# Minibinder designs against YbeY from Tissierellales

The starting design was a 68-residue minibinder with four helices, modelled across a broad face of the rRNA maturation RNase YbeY from Tissierellales. All structures and binding effects described here were computed, not measured.

Target sequence: MELYIDNRQNQIDIDDNTEELLRKIAVVCLNIEGYGLDWEISVSFVTNDEIQELNREFRGKDEPTDVLSFPFEDEFGIGERMLGDIVISTEKVLQQAEDLGHSLQREISYLAVHSMFHLMGYDHLEAEEKKEMRSKEKKAMKELGIFKDQEVEP

Starting design: SAEEERALLELAVRLIEEKVAAGASSPANLFVQVAQSNPALKEFWKKRVAAMTEEDRRRRASGEDDDQ

The binder's first helix lay against a target loop carrying Phe72, Phe76 and Ile78. Its second and third helices covered target Phe58, Phe70 and Phe72. The following loop ran beside target Ser69, and the fourth helix reached target Tyr110, His114 and Arg134. Each design added binder mutations to the best sequence so far, called the parent.

## Design 1: Arg48 to Lys, Glu55 to Leu

Arg48 to Lys with Glu55 to Leu left predicted binding essentially unchanged. Lys48, in the third helix, still touched target Pro71 but lost arginine's salt bridge to target Glu73. Leu55, in the fourth, gave up a salt bridge to target Lys130. Either these pairs mattered little or new contacts elsewhere compensated. The parent was kept.

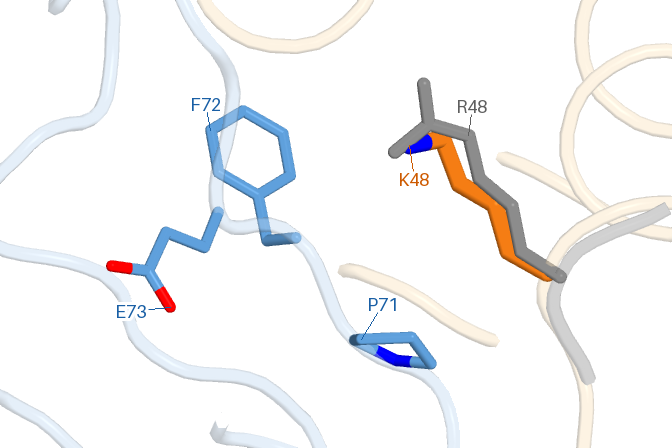
Arg48 to Lys near target Pro71, Phe72 and Glu73, with the old side chain gray, the new one orange and target residues blue. Each close-up shows one of several predicted models, with close polar atoms joined by dashes; only those that persist from model to model count as bonds in the text.

## Design 2: Glu5 to Leu, Arg60 to Thr

Per the model, Glu5 to Leu with Arg60 to Thr probably did not alter affinity. Leu5, in the first helix, stayed on target Phe76 and removed a negative charge near target Glu75. Thr60, in the fourth, still met target Tyr110 but exchanged a salt bridge to target Glu107 for a hydrogen bond to target Arg134. Neither mutation was retained.

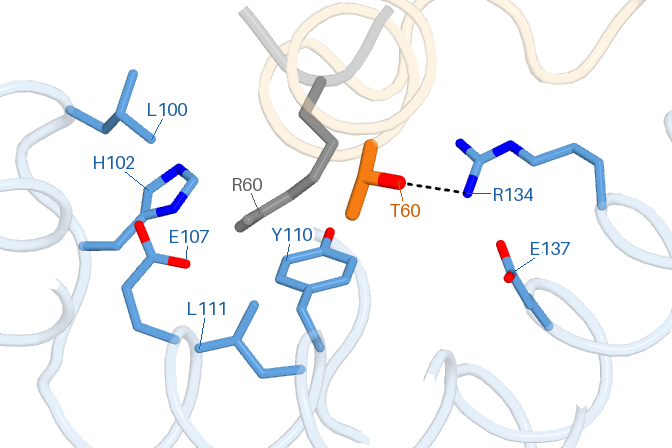
Arg60 to Thr near target Glu107, Tyr110 and Arg134.

## Design 3: Pro27 to Met, Asp66 to Glu

Introduced into the parent, Pro27 to Met and Asp66 to Glu produced no net change in computed binding. Met27, in the loop after the first helix, rested on target Tyr4 as proline had. In the binder's tail, Asp66 had only grazed target Lys138, and glutamate found no lasting partner. The parent stood.

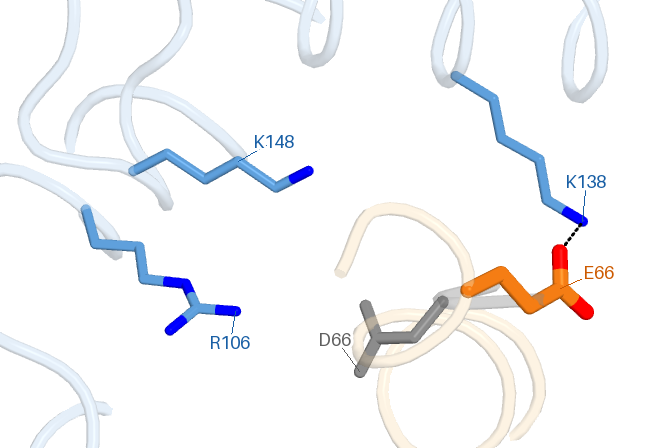
Binder Asp66 to Glu near target Arg106, Lys138 and Lys148.

## Design 4: Ala2 to Phe, Val49 to Asn, Asp56 to Gln

Ala2 to Phe, Val49 to Asn and Asp56 to Gln together weakened predicted binding. Val49, just after the third helix, had nestled among target Phe58, Arg59, Leu68 and Phe70, whereas Asn49 reached only Phe70. Gln56 lost aspartate's hydrogen bond to target His114, while Phe2 settled against target Phe76. A polar amide in a largely hydrophobic pocket was a plausible cause, though it was not tested alone. The set was dropped.

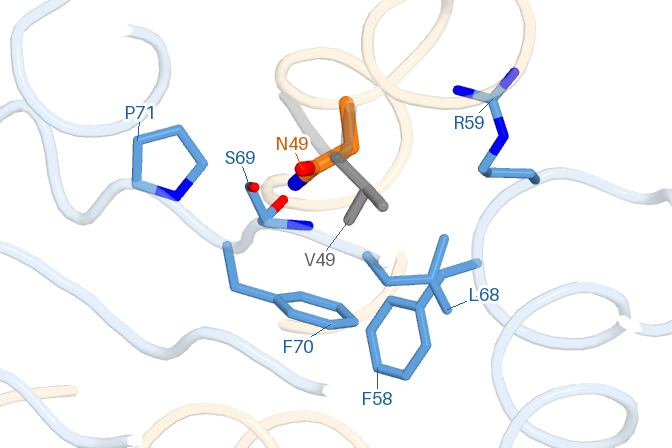
Val49 to Asn among target Phe58, Arg59, Leu68 and Phe70.

## Design 5: Val49 to Pro, Arg59 to Lys

In the model, Val49 to Pro with Arg59 to Lys probably lowered affinity. Pro49 gained a backbone hydrogen bond to target Arg59 but no longer reached target Leu68, and binder Trp45 came off target Phe70. Lys59, in the fourth helix, left a positive charge near target Arg134 without packing against it. Both replacements for Val49 had lost Leu68, suggesting that valine's branched shape fitted this pocket better. The parent was kept.

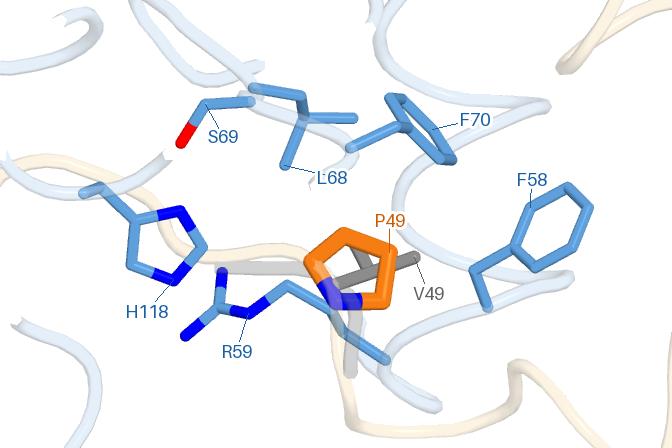
Val49 to Pro near target Phe58, Arg59, Leu68 and Phe70.

## Design 6: Glu10 to Met, Arg59 to Asp

Adding Glu10 to Met and Arg59 to Asp brought no net change in modelled binding. Met10, in the first helix, lay on target Ile78 as glutamate had. Asp59 removed the like-charge pairing with target Arg134 and still touched it, but formed no salt bridge. That repulsion apparently had cost little, and neither mutation was kept.

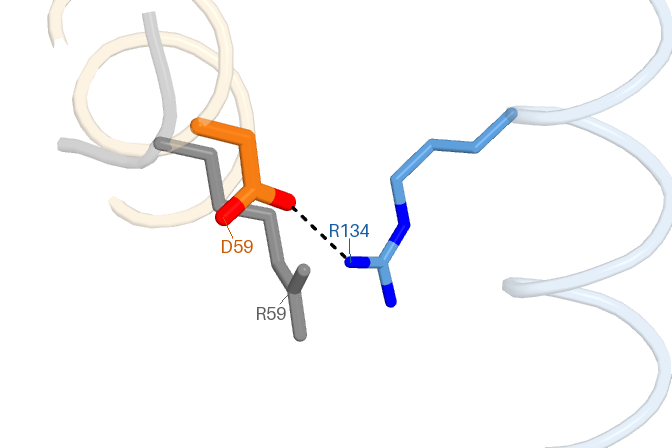
Binder Arg59 to Asp beside target Arg134.

## Design 7: Pro27 to Lys, Ala50 to Val, Asp56 to Glu

Pro27 to Lys, Ala50 to Val and Asp56 to Glu strengthened predicted binding. Lys27 kept the contact with target Tyr4 and added a salt bridge to target Glu40, which methionine could not have made. Val50 preserved the main-chain hydrogen bond to target Ser69 and the packing on target His118. Glu56 lost the hydrogen bond to target His114 and scarcely reached it. The new charge pair was the most visible gain, but credit could not be divided. This design became the parent.

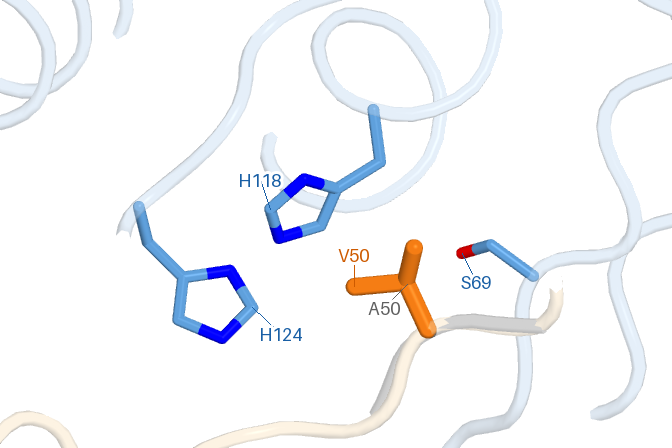
Ala50 to Val near target Ser69, His118 and His124.

## Design 8: Ala61 to Ile, Gln68 to Ile

By the model's estimate, Ala61 to Ile with Gln68 to Ile probably did not alter affinity. Ile61, in the fourth helix, only brushed target Leu100, like alanine. The terminal glutamine had hardly met target Lys138, whereas Ile68 packed against target Tyr110, Lys138 and Met141 and made a backbone hydrogen bond to target Arg106. The contacts did not explain why this brought no gain. The parent stood.

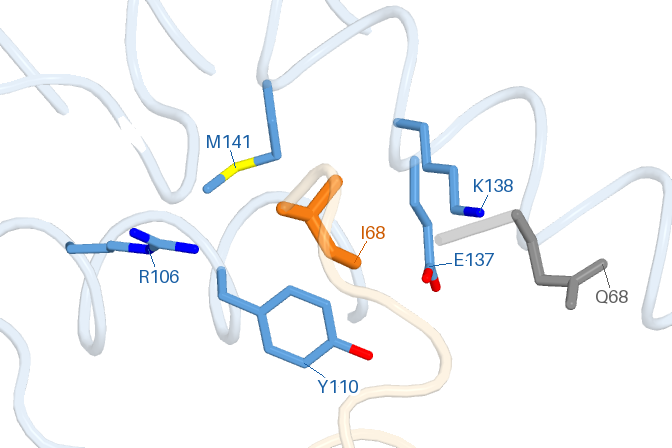
Gln68 to Ile near target Arg106, Tyr110, Lys138 and Met141, with the old binder laid onto the new pose.

## Design 9: Glu5 to Tyr, Thr53 to Tyr, Arg60 to Phe

Placed in the parent, Glu5 to Tyr, Thr53 to Tyr and Arg60 to Phe produced a loss in predicted binding. Tyr5 stayed on target Phe76 and hydrogen-bonded to the backbone of target Glu73. Tyr53, at a previously unengaged loop position, reached target Leu125. Phe60 spread across target Leu100, His102, Glu107 and Tyr110 but gave up the Glu107 salt bridge.

Elsewhere, binder Lys42 lost its salt bridge to target Glu57, and binder Glu56 approached the like-charged target Glu137. These shifts may have outweighed the added packing, but no single cause was evident. The set was dropped.

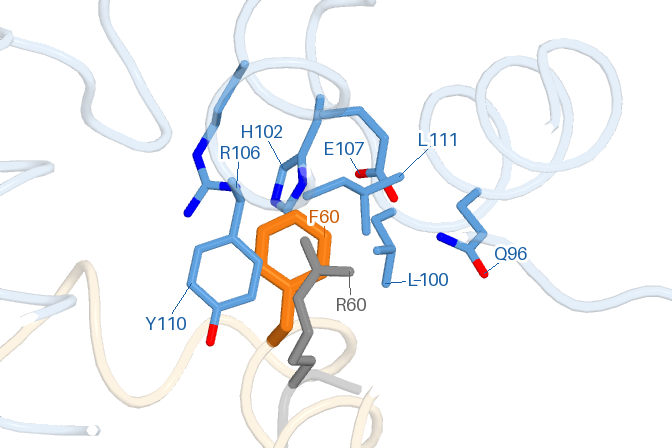
Arg60 to Phe among target Leu100, His102, Glu107 and Tyr110.

## Design 10: Ala28 to Ser, Phe31 to Leu

Ala28 to Ser with Phe31 to Leu strengthened computed binding. Ser28 sat on target Tyr4 and Asp6, as alanine had. In the parent, Phe31 of the second helix had leaned on target Phe72 and Asp85. Leu31 fitted against both target Phe70 and Phe72 and made a backbone hydrogen bond to Asp85. The smaller side chain may have let the helix seat better, although serine could also have contributed. Both mutations were carried forward.

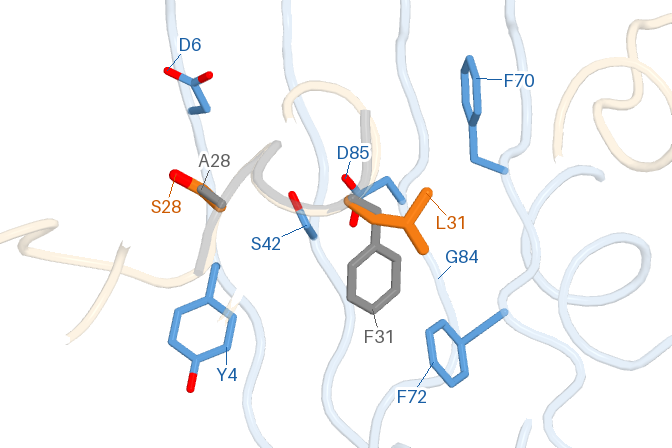
Phe31 to Leu and Ala28 to Ser near target Tyr4, Asp6, Phe70, Phe72 and Asp85.

## Design 11: Arg6 to Tyr, Lys46 to Arg

Per the model, Arg6 to Tyr with Lys46 to Arg probably left affinity where it was. Tyr6 covered the same target residues as arginine, Phe76 and Ile78. Arg46, in the third helix, stayed on target Phe58 and added a hydrogen bond to the backbone of target Glu57, a kind of bond that may gain little over one to water. The parent was kept.

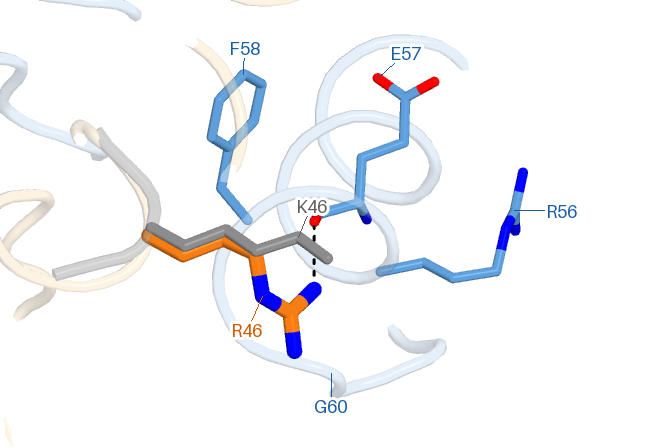
Lys46 to Arg beside target Glu57 and Phe58.

## Design 12: Glu10 to Ala, Met52 to Pro, Glu56 to Asp

Introducing Glu10 to Ala, Met52 to Pro and Glu56 to Asp produced no net change in predicted binding. Ala10 still reached target Ile78. Pro52, in the loop before the fourth helix, held target Val67 and His114 but lost methionine's contact with target Tyr110. Restoring Asp56 renewed packing on His114. The result hinted that Glu56 had not driven the gain in design 7. None was retained.

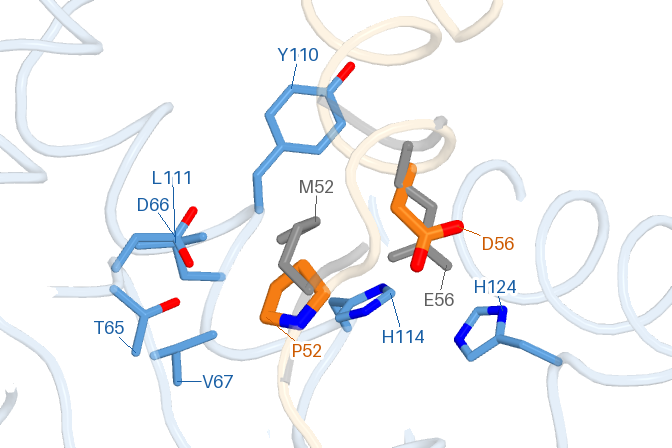
Met52 to Pro and Glu56 to Asp near target Val67, Tyr110 and His114.

## Design 13: Leu31 to Ile, Lys42 to Ala, Ala61 to Ser

Leu31 to Ile, Lys42 to Ala and Ala61 to Ser left modelled binding about the same. Ile31 kept target Phe72 and the backbone bond to target Asp85, trading Phe70 for packing on Gly84 and Asp85. Ala42 lost the salt bridge to target Glu57 and most contact with target Phe58, while Ser61 stayed at the fringe of target Leu100. Either aliphatic residue seemed workable at 31, and the Lys42 bridge appeared dispensable here. The parent stood.

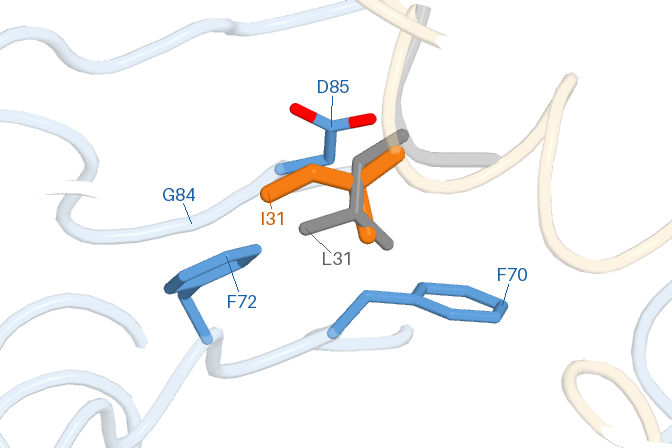
Leu31 to Ile among target Phe70, Phe72, Gly84 and Asp85.

## Design 14: Arg48 to Lys, Asp65 to Asn

According to the model, Arg48 to Lys with Asp65 to Asn probably did not alter affinity. Lys48 again touched target Pro71 without bridging to target Glu73. In the tail, Asn65 lost aspartate's salt bridge to target Arg106. As in design 1, these charge pairs seemed to contribute little. The parent was kept.

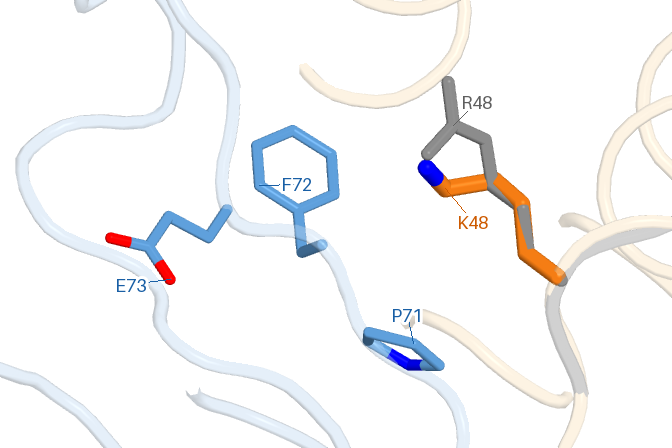
Arg48 to Lys beside target Pro71, Phe72 and Glu73.

## Design 15: Glu10 to Arg, Arg59 to Gly

In the parent, Glu10 to Arg and Arg59 to Gly produced no net change in computed binding. Arg10 rested on target Ile78, as glutamate, methionine and alanine had. Gly59 replaced arginine's packing and like-charge contact with a backbone hydrogen bond to target Arg134. Both positions appeared tolerant of very different side chains, and neither mutation was kept.

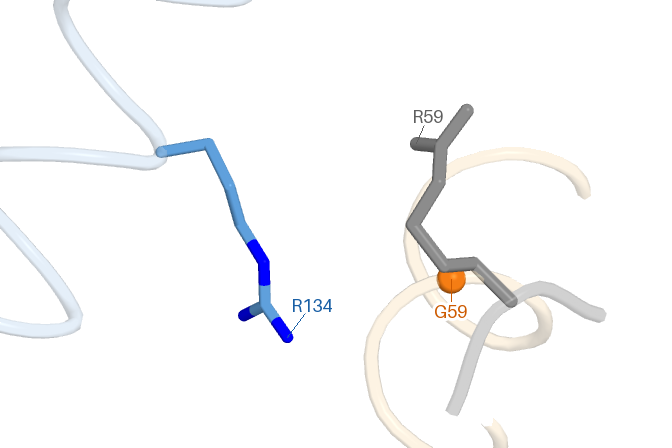
Binder Arg59 to Gly beside target Arg134.

## Design 16: Gln33 to Glu, Arg60 to Tyr

Gln33 to Glu with Arg60 to Tyr left predicted binding unchanged. Glu33 gave an unengaged position in the second helix a salt bridge to target Arg8. Tyr60 kept target Leu100 and Tyr110, added target His102 and Phe147, and replaced the Glu107 salt bridge with hydrogen bonds to His102 and Glu107. Arginine, threonine and tyrosine could all offer a polar group here, unlike phenylalanine, which may explain why they were tolerated. The parent stood.

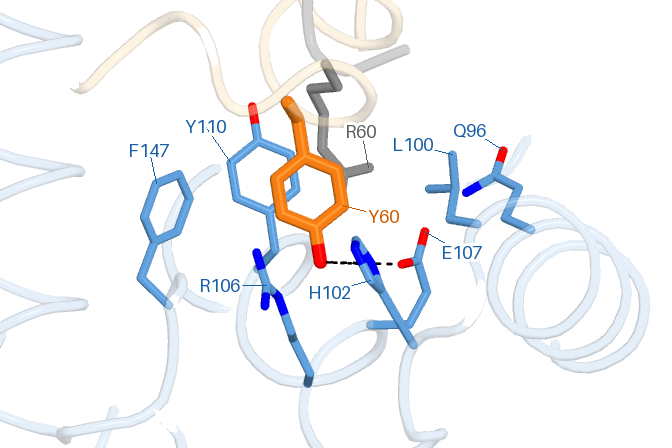
Arg60 to Tyr among target Leu100, His102, Glu107, Tyr110 and Phe147.

## Design 17: Val13 to His, Glu64 to Leu

Per the model, Val13 to His with Glu64 to Leu probably boosted affinity. Val13, in the first helix, had lain against target Phe72 and Ile78. His13 instead hydrogen-bonded to target Asp74 and packed on Asp74 and Phe76. Its neighbours shifted too: binder Ala12 and Ile16 took up target Phe72, and binder Glu10 moved from Ile78 to Phe76.

Leu64 only skimmed target Lys138, where glutamate had made no stable contact. Histidine, a ring that can also donate a hydrogen bond, was therefore the likelier contributor, though it was not isolated. Both mutations were kept.

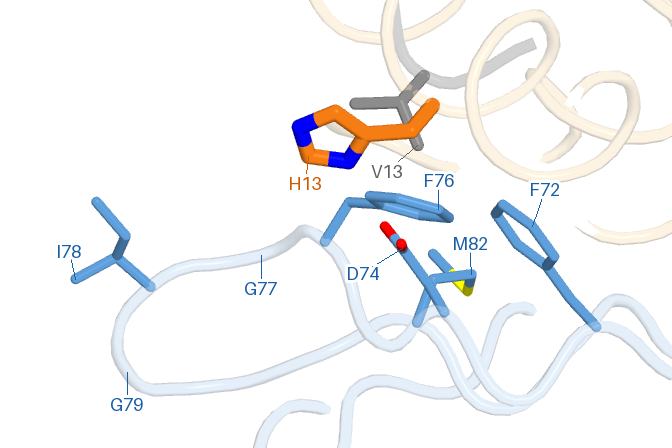
Val13 to His near target Phe72, Asp74, Phe76 and Ile78.

## The final design

Design 17 was the best overall, with a confidently modelled interface and far stronger predicted binding than the start. It carried His13, Lys27, Ser28, Leu31, Val50, Glu56 and Leu64.

Final sequence: SAEEERALLELAHRLIEEKVAAGASSKSNLLVQVAQSNPALKEFWKKRVVAMTEEERRRRASGLDDDQ

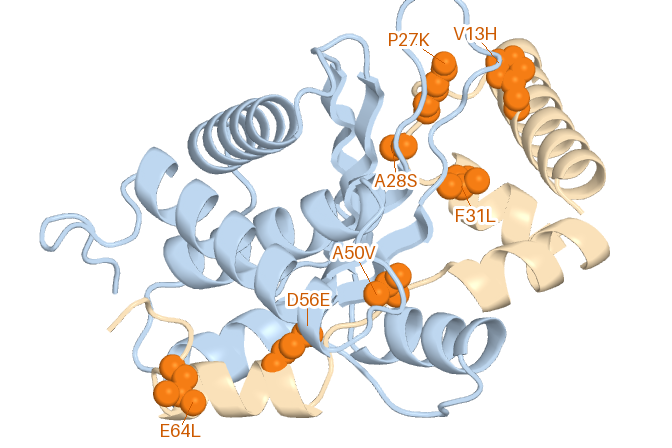
The final complex, with the target pale blue, the binder pale orange and side chains that differ from the start as orange spheres.

## What this target wants from a binder

The predictions favored hydrophobic coverage of target Phe58, Phe70 and Phe72, supplied by binder Leu9, Ile16, Val32, Ala35, Trp45 and Val49, with leucine or isoleucine at 31. Backbone hydrogen bonds anchored this core, from binder 29 to target Ser42, 31 and 32 to target Asp85, and 50 to target Ser69. Apart from 31 and 50, only 49 among these positions was varied, and both designs that replaced its valine fared worse.

Around the core, the favored designs offered hydrogen-bond donors to two acidic target residues, with His13 meeting Asp74 and Lys27 meeting Glu40. They also had a small residue at 28 and valine at 50. Each arrived with other mutations, so individual credit remained uncertain.

The predictions argued against asparagine or proline at 49, and against combining aromatics at 5, 53 and 60. Position 60 seemed best served by a side chain with a polar group. Changes at 10 and 59, extra contacts at the tail's tip and a salt bridge to target Arg8 brought no predicted benefit.